A computed minibinder for a DUF1493 family protein from Pseudoalteromonas

The target is a DUF1493 family protein from Pseudoalteromonas, and the sequence used here may be one domain of it. The binder is a 67-residue minibinder built from three helices. Structures and outcomes alike are computed, not measured: each reported effect rests on how a structure prediction model scores the interface.

Target sequence: MSKDKYEKQVLDFVSLSCSIPVQKLTMSSTLQGKLGLDGDDADEFMNSFFEEFHIDRSSFNFEKYFSNESSINPFSLFWKSKKRSIEKIDLSMLANAVKTRRW
Starting binder sequence: MTIREIRYRQVSAYFDGDPASRSRRYRAIIRDLDALLAAEPDPGSRRGRKLAALRDVAVEFMRRAEA

Predicted structure:
Amino acid sequence: MSKDKYEKQVLDFVSLSCSIPVQKLTMSSTLQGKLGLDGDDADEFMNSFFEEFHIDRSSFNFEKYFSNESSINPFSLFWKSKKRSIEKIDLSMLANAVKTRRW
Amino acid sequence: MTIREIRYRQVSAYFDGDPASRSRRYRAIIRDLDALLAAEPDPGSRRGRKLAALRDVAVEFMRRAEA
């Protein structure tokens, strides 16, 4: 049996980083949902994650996953409202990044 | 000592390859968390609950290092 060691490392890292018992985490838990990460906390988490696991973050776009505050540009507010979806990051995505050393 | 600093110390200890060193580092973190909890005027507050959660996780990983 090949237990995915990358999944174990991610579960442990998230448990330590977010003070959540490993038993309450699954590979489908999301950073934005279960972990409740947003803003500066999310930025700090992602930076620590990439650094500790030596992951190439060149493809990572923070704003794709974590919402911005409202803009002073009315067109920008309208556009963001129309695009409403923010992509989720689940723990399986983190485990894949650890395995491949790339985002 | 801030919660952010404790979180960093917990993660840093995890990547230490020496089980004896990991155990000592988690024990030191637990000692510091016990001092912070003892100084907390309201253990039921959000800060008190967060400190307790950090301690619970540190204990789990200390036990793994000592197993």

The site on the target combines helical residues K8, Q9, D12, F13, S15, L16, S17 and V22, the loop S19, I20 and P21, and a second helical stretch containing E44, F45, S48, E52 and F53. It is therefore a greasy surface, with L16 and F13 prominent, edged by the acids D12, E44 and E52 and by one nearby base, K8.

The starting binder meets this site with helices 1 and 3. On helix 1, R4 forms a salt bridge with target E44, R7 hydrogen-bonds to the backbone of S17, Q10 lies against L16, V11 contacts F13, L16 and E52, Y14 hydrogen-bonds to D12 and covers L16, and F15 sits against F13, E52 and F53. On helix 3, L54 contacts S19, V57 contacts L16 and S19, F61 contacts D12 and L16, and R64 pairs with D12 while lying close to the like-charged K8.

The first design carries Q10K/D18S. Q10, on helix 1, rests against target L16, while D18, in the loop after that helix, has no steady contact with the target. The pair is predicted to diminish binding, and the starting binder remains the best design so far. K10 keeps its contact with L16 and adds a hydrogen bond to that residue's backbone; S18 still touches nothing steadily. The contacts do not explain the loss, and the two edits are not separated here.

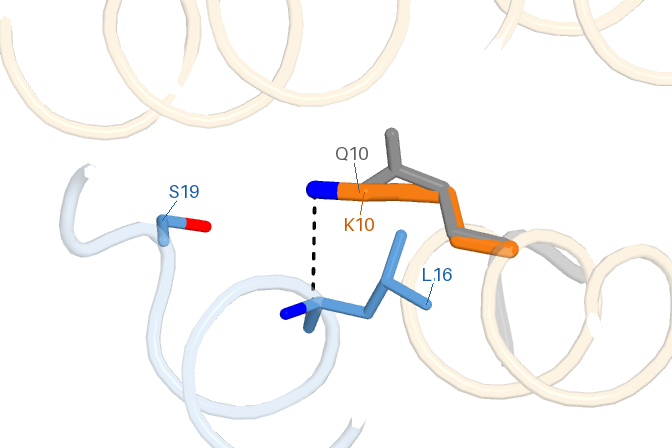
Close-up of Q10K near target residues L16 and S19, with the old side chain in gray, the new one in orange and the target's residues in blue. Here and below, any dashes link polar atoms that lie close in one sampled model; the description keeps to bonds found in a majority of the models.

The next design tests V11L/F61Y on the starting binder. V11 on helix 1 touches target F13, L16 and E52, and F61 on helix 3 covers D12 and L16. The calculation disfavors this pair, so the starting binder is kept. L11 holds F13 and L16 but loses E52, whereas Y61 gains a hydrogen bond to D12 and a contact with S15. The added polar contact evidently does not rescue the pair, though which edit costs more cannot be told.

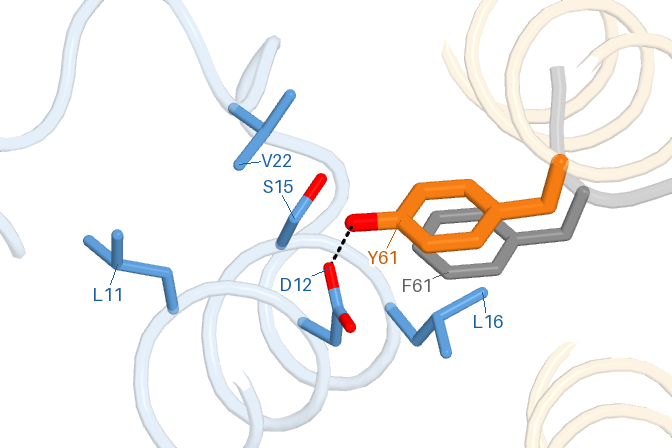
Close-up of F61Y with target residues D12, S15, L16 and V22 among those drawn.

Y14->L is tried alone on the same starting binder. Y14, on helix 1, combines a hydrogen bond to target D12 with packing against D12 and L16. The edit is inferior by the score and is not carried forward. L14 still lies against D12 and L16 and reaches F13, and V11 picks up S17, but the hydrogen bond is gone. Leucine has no hydroxyl, so the likely cost is an acid left without its polar partner.

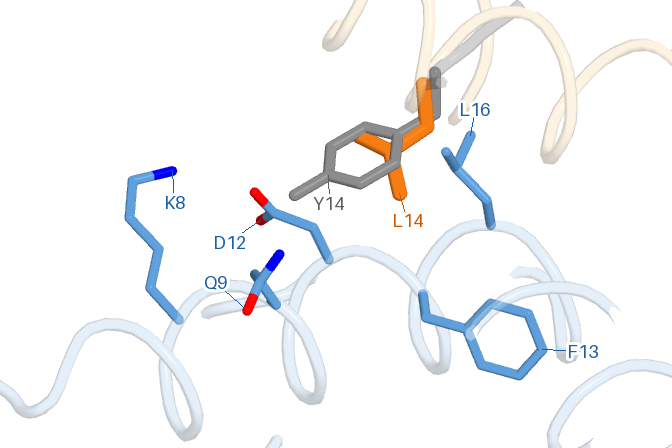
Close-up of Y14L with target residues K8, Q9, D12, F13 and L16.

V11->I returns to helix 1, where V11 in the starting binder contacts target F13, L16 and E52. This edit is predicted to stabilize the complex, and the binder with I11 becomes the best design so far. I11 keeps F13 and E52 and exchanges the L16 contact for one with S17. Isoleucine is slightly larger than valine and equally nonpolar, so a fuller fit against the greasy part of the site is a plausible reason.

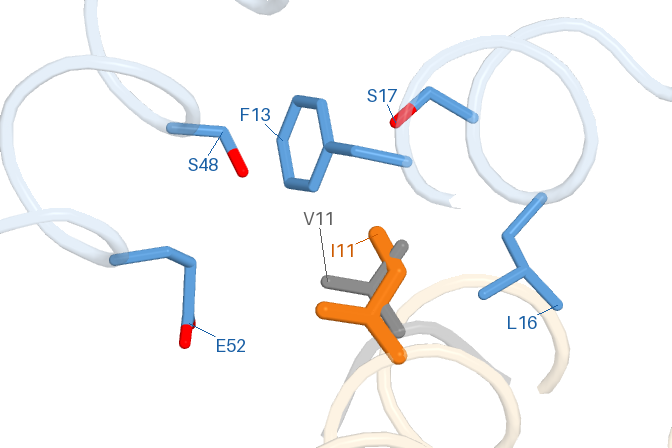
Close-up of V11I with target residues F13, L16, S17, S48 and E52.

D18S/A58S, made on the I11 binder, changes two positions away from the direct contacts: D18 in the loop after helix 1 and A58 on helix 3. Neither has a steady contact with the target. The score is essentially unchanged, and the best design so far stays in place. Both serines also remain without steady contacts, while I11 loses its contact with S17. Small changes off the interface would be expected to matter little, which agrees with this result.

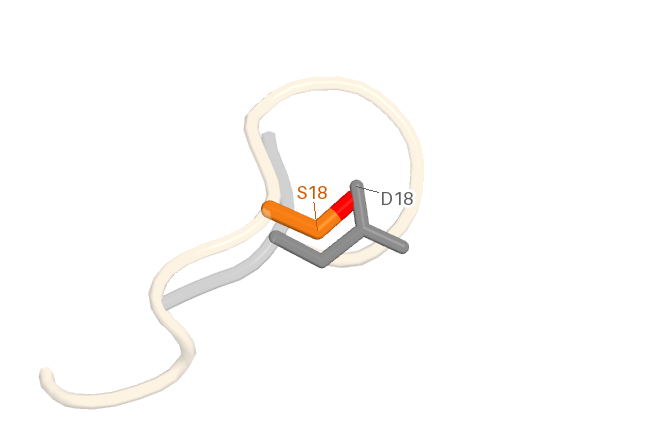
Close-up of D18S, with no target residue close enough to be drawn.

R7->K exchanges one positively charged side chain for another on helix 1. R7 hydrogen-bonds to the backbone of target S17 and lies against the same residue. The calculation sees practically no difference, and R7 is retained. K7 reproduces both interactions, so the likely reason for the tie is that either basic side chain can serve this spot.

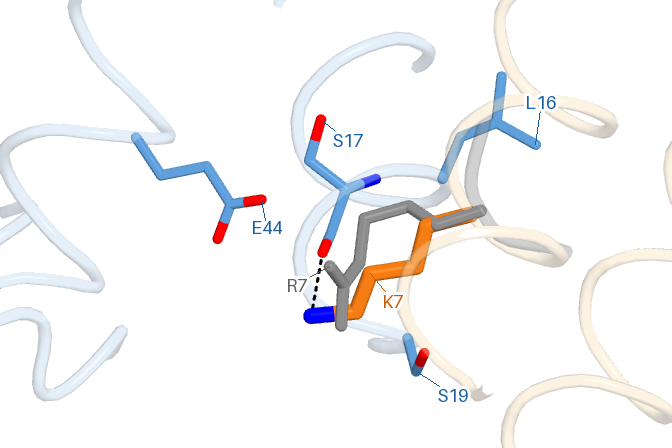
Close-up of R7K with target residues L16, S17, S19 and E44.

Q10->K is now tested by itself on the I11 binder. Q10 lies against target L16 and makes no other listed contact. Alone, the edit is predicted to destabilize the complex, so Q10 stays. K10 touches L16 just as glutamine does. The contacts give no reason for the drop; a charge placed beside a nonpolar residue, with no new partner, may be part of it.

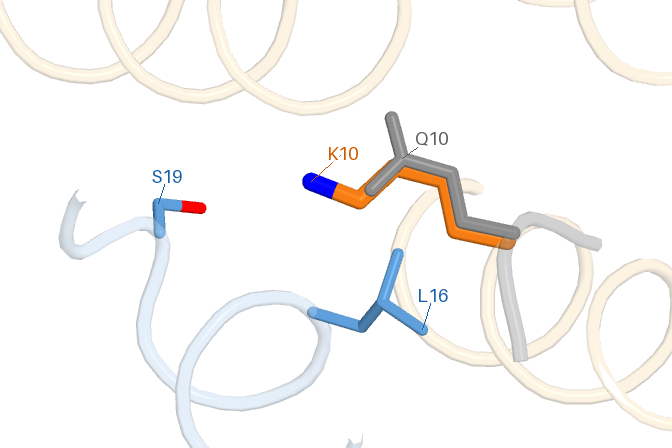
Close-up of Q10K with target residues L16 and S19.

D56->E lengthens an acidic side chain on helix 3. D56 has no steady contact with the target. The outcome is about level with the best design so far, which is left as it was. E56 makes only a glancing contact with P21. The charge is the same and the new contact is marginal, so little change is unsurprising.

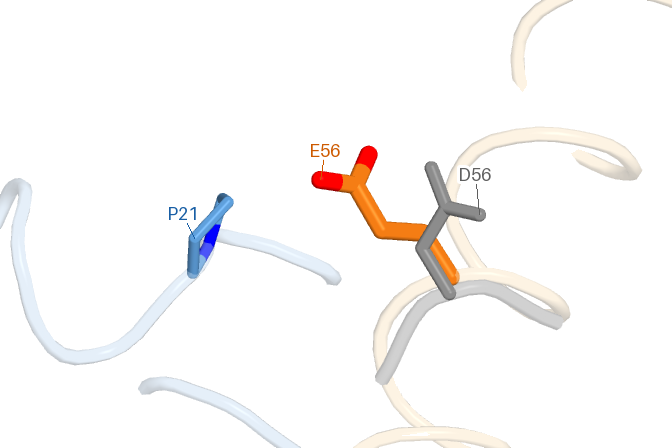
Close-up of D56E with target residue P21.

F61->L shrinks a side chain on helix 3 that covers target D12 and L16. This design is strongly disfavored by the calculation, and F61 is kept. The model no longer places the binder confidently, so no new contacts can be read. Leucine is nonpolar too, which suggests that the size or the aromatic ring of phenylalanine matters here.

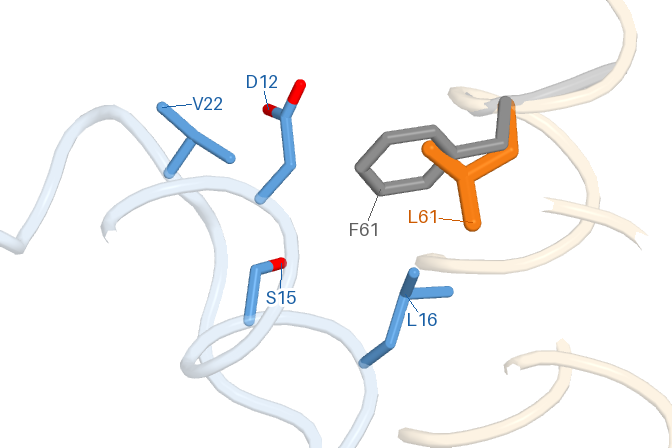
Close-up of F61L, laid onto the earlier design's pose, with target residues D12, S15, L16 and V22.

Q10K/A58S joins the lysine on helix 1 to a serine on helix 3. Q10 touches target L16; A58 touches nothing steadily. The pair is predicted to diminish binding by a wide margin, and neither edit is adopted. Yet K10 gains a hydrogen bond to the backbone of L16, S58 stays clear of the target, and R4 lies against E44. The visible contacts improve if anything, so they do not account for the size of the loss.

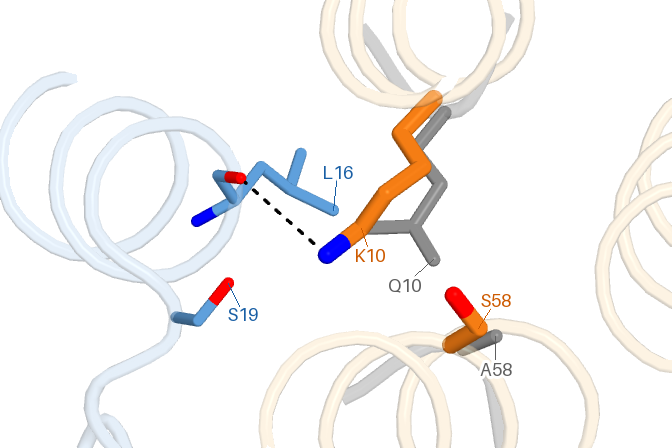
Close-up of Q10K from the Q10K, A58S design, with target residues L16 and S19.

V57->Q puts a polar side chain on helix 3 where V57 contacts target L16 and S19. By the score it is far inferior, and V57 remains. Q57 forms hydrogen bonds to S15, both side chain and backbone, and still touches L16, but it loses S19; R7 gains a hydrogen bond to S19. More hydrogen bonds do not bring a better result, probably because a polar group suits the greasy surface around L16 less well than valine.

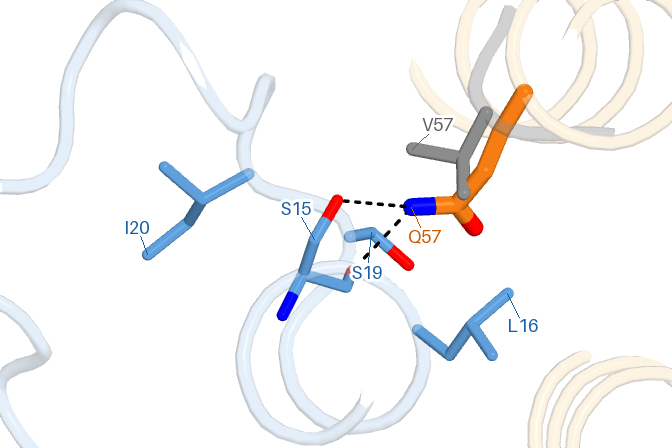
Close-up of V57Q with target residues S15, L16, S19 and I20.

Q10K/S23A pairs the lysine with a change on helix 2. Q10 contacts target L16, and S23 has no steady contact. The combination is disfavored by the calculation, leaving the I11 binder as the best design so far. K10 again only lies against L16, and A23 remains free of the target. This resembles the result for Q10K alone, so the alanine offers no visible compensation.

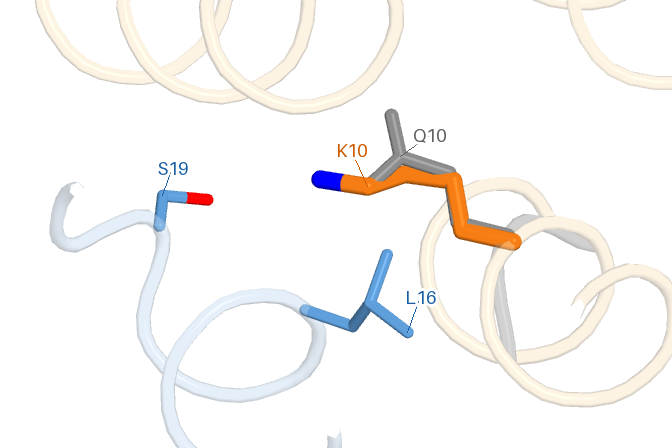
Close-up of Q10K from the Q10K, S23A design, with target residues L16 and S19.

A53I/E60M enlarges one helix 3 side chain and removes the charge from another. A53 comes only marginally near target S19, and E60 only marginally near target Q23. The pair is predicted to destabilize the complex severely, and both original residues are kept. I53 now lies firmly against S19, M60 reaches V22, and R7 gains a hydrogen bond to S19. The contacts grow while the prediction worsens, so they do not explain it, and neither edit can be singled out.

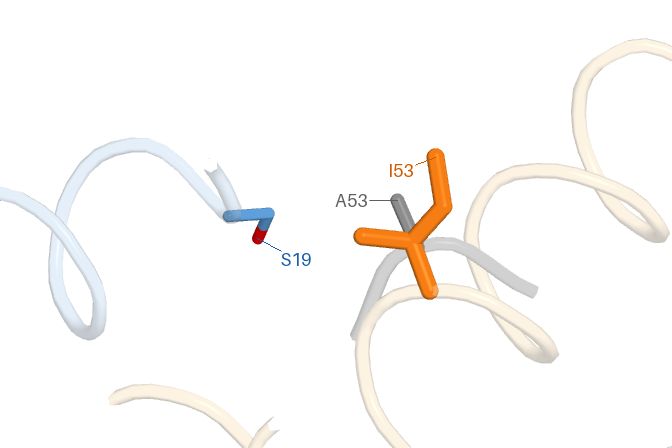
Close-up of A53I with target residue S19.

R64->N removes a positive charge near the end of helix 3. R64 forms a salt bridge with target D12, although it also sits close to the like-charged K8. The edit is inferior by the score, and R64 stays. N64 has no steady contact, while F61 gains one with S15. Loss of the charge pairing with D12 is the likely reason, apparently outweighing any relief from K8.

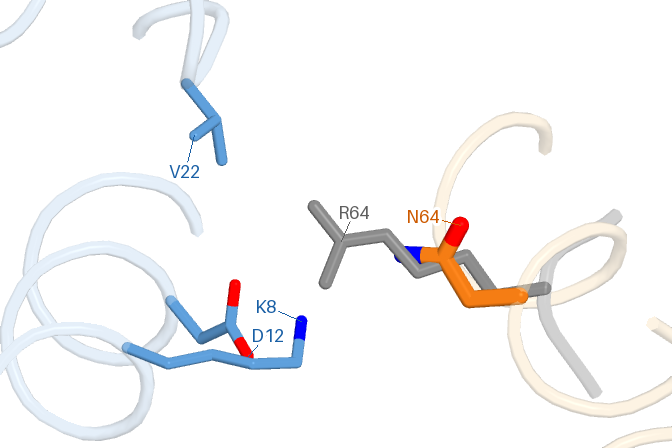
Close-up of R64N with target residues K8, D12 and V22.

V57->Y tests a large aromatic side chain at the helix 3 position where V57 meets target L16 and S19. The calculation disfavors it heavily, and valine is retained. The binder has no confidently predicted placement, so its contacts cannot be compared. Tyrosine is much bulkier than valine and carries a polar hydroxyl, so excess size is one possible cause.

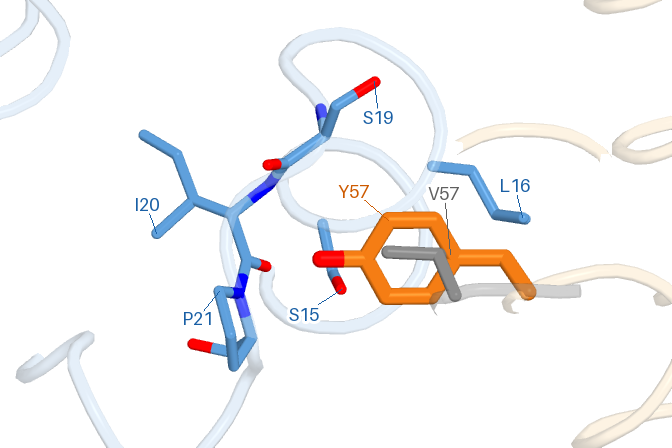
Close-up of V57Y with target residues S15, L16, S19, I20 and P21.

F15->R replaces an aromatic side chain on helix 1 with a charged one. In the I11 binder, F15 lies against target E52 and F53. The edit is predicted to reduce binding greatly, and F15 is kept. R15 forms a salt bridge with E52 but no longer touches F53, and I11 loses its own contact with E52. The new charge pair probably does not repay the lost aromatic contact.

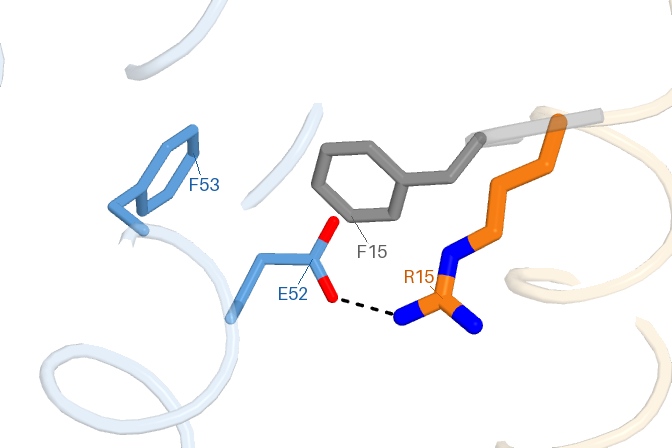
Close-up of F15R with target residues E52 and F53.

Q10K/L54A combines the lysine with a smaller side chain on helix 3. In the I11 binder, Q10 touches target L16, and L54 comes only marginally near S19. The pair is predicted to boost binding, and the binder with K10, I11 and A54 becomes the best design so far. K10 contacts L16, hydrogen-bonds to its backbone and also hydrogen-bonds to S19; A54 keeps a marginal approach to S19, and Y26 on helix 2 now reaches L16. Trimming leucine may make room for this arrangement. Since Q10K alone is inferior and L54A is not tested alone, the gain belongs to the pair.

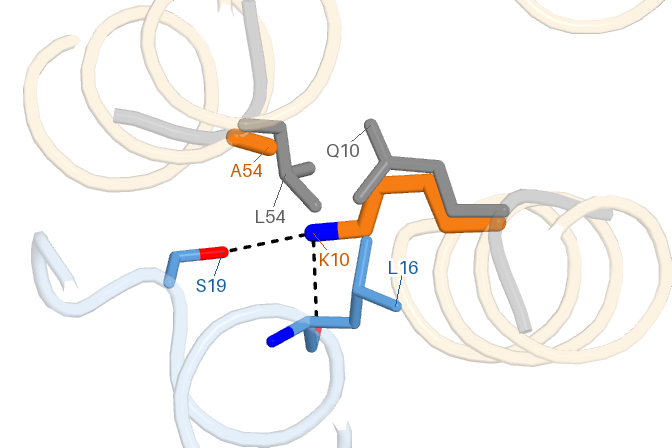
Close-up of Q10K from the Q10K, L54A design, with target residues L16 and S19.

Y14->V, made on this new best, revisits helix 1. Y14 hydrogen-bonds to target D12 and covers D12 and L16. The edit is predicted to diminish binding, and Y14 stays. V14 touches only L16. As with leucine at this position, the hydroxyl that serves D12 is missing, which is the likely cost.

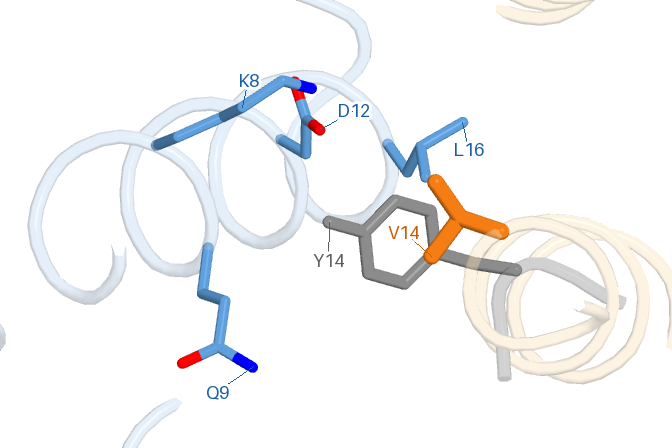
Close-up of Y14V with target residues K8, Q9, D12 and L16.

The overall best is therefore the starting binder with V11I, Q10K and L54A, and it is predicted, with a confident interface, to improve on the start.

Final binder sequence: MTIREIRYRKISAYFDGDPASRSRRYRAIIRDLDALLAAEPDPGSRRGRKLAAARDVAVEFMRRAEA

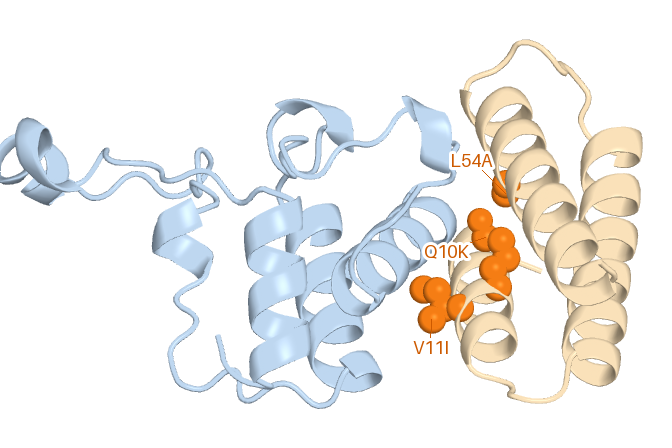
The whole final complex, with the target in pale blue, the binder in pale orange and the side chains that differ from the start as orange spheres.

For this target, the predictions favor a nonpolar core on helices 1 and 3 with polar groups placed at its acidic edge. Binder position 11 favors isoleucine over valine against F13, S17 and E52; leucine is tested only alongside another edit. Position 15 favors phenylalanine against F53, and arginine there is costly even with a salt bridge to E52. Position 61 favors phenylalanine over leucine, while tyrosine remains unresolved because it came with V11L. Position 57 favors compact, nonpolar valine over glutamine or tyrosine.

D12 wants partners: Y14, which joins a hydroxyl to an aromatic ring, and the positive charge of R64. R4 pairs with E44 but is never varied, and position 7 accepts either arginine or lysine. Lysine at position 10 is favored only together with alanine at 54, so it should not be treated as a gain by itself. What to avoid is trading nonpolar cover for extra hydrogen bonds or charge, or judging a design by its number of contacts, since several designs here gain contacts and are still predicted to be worse.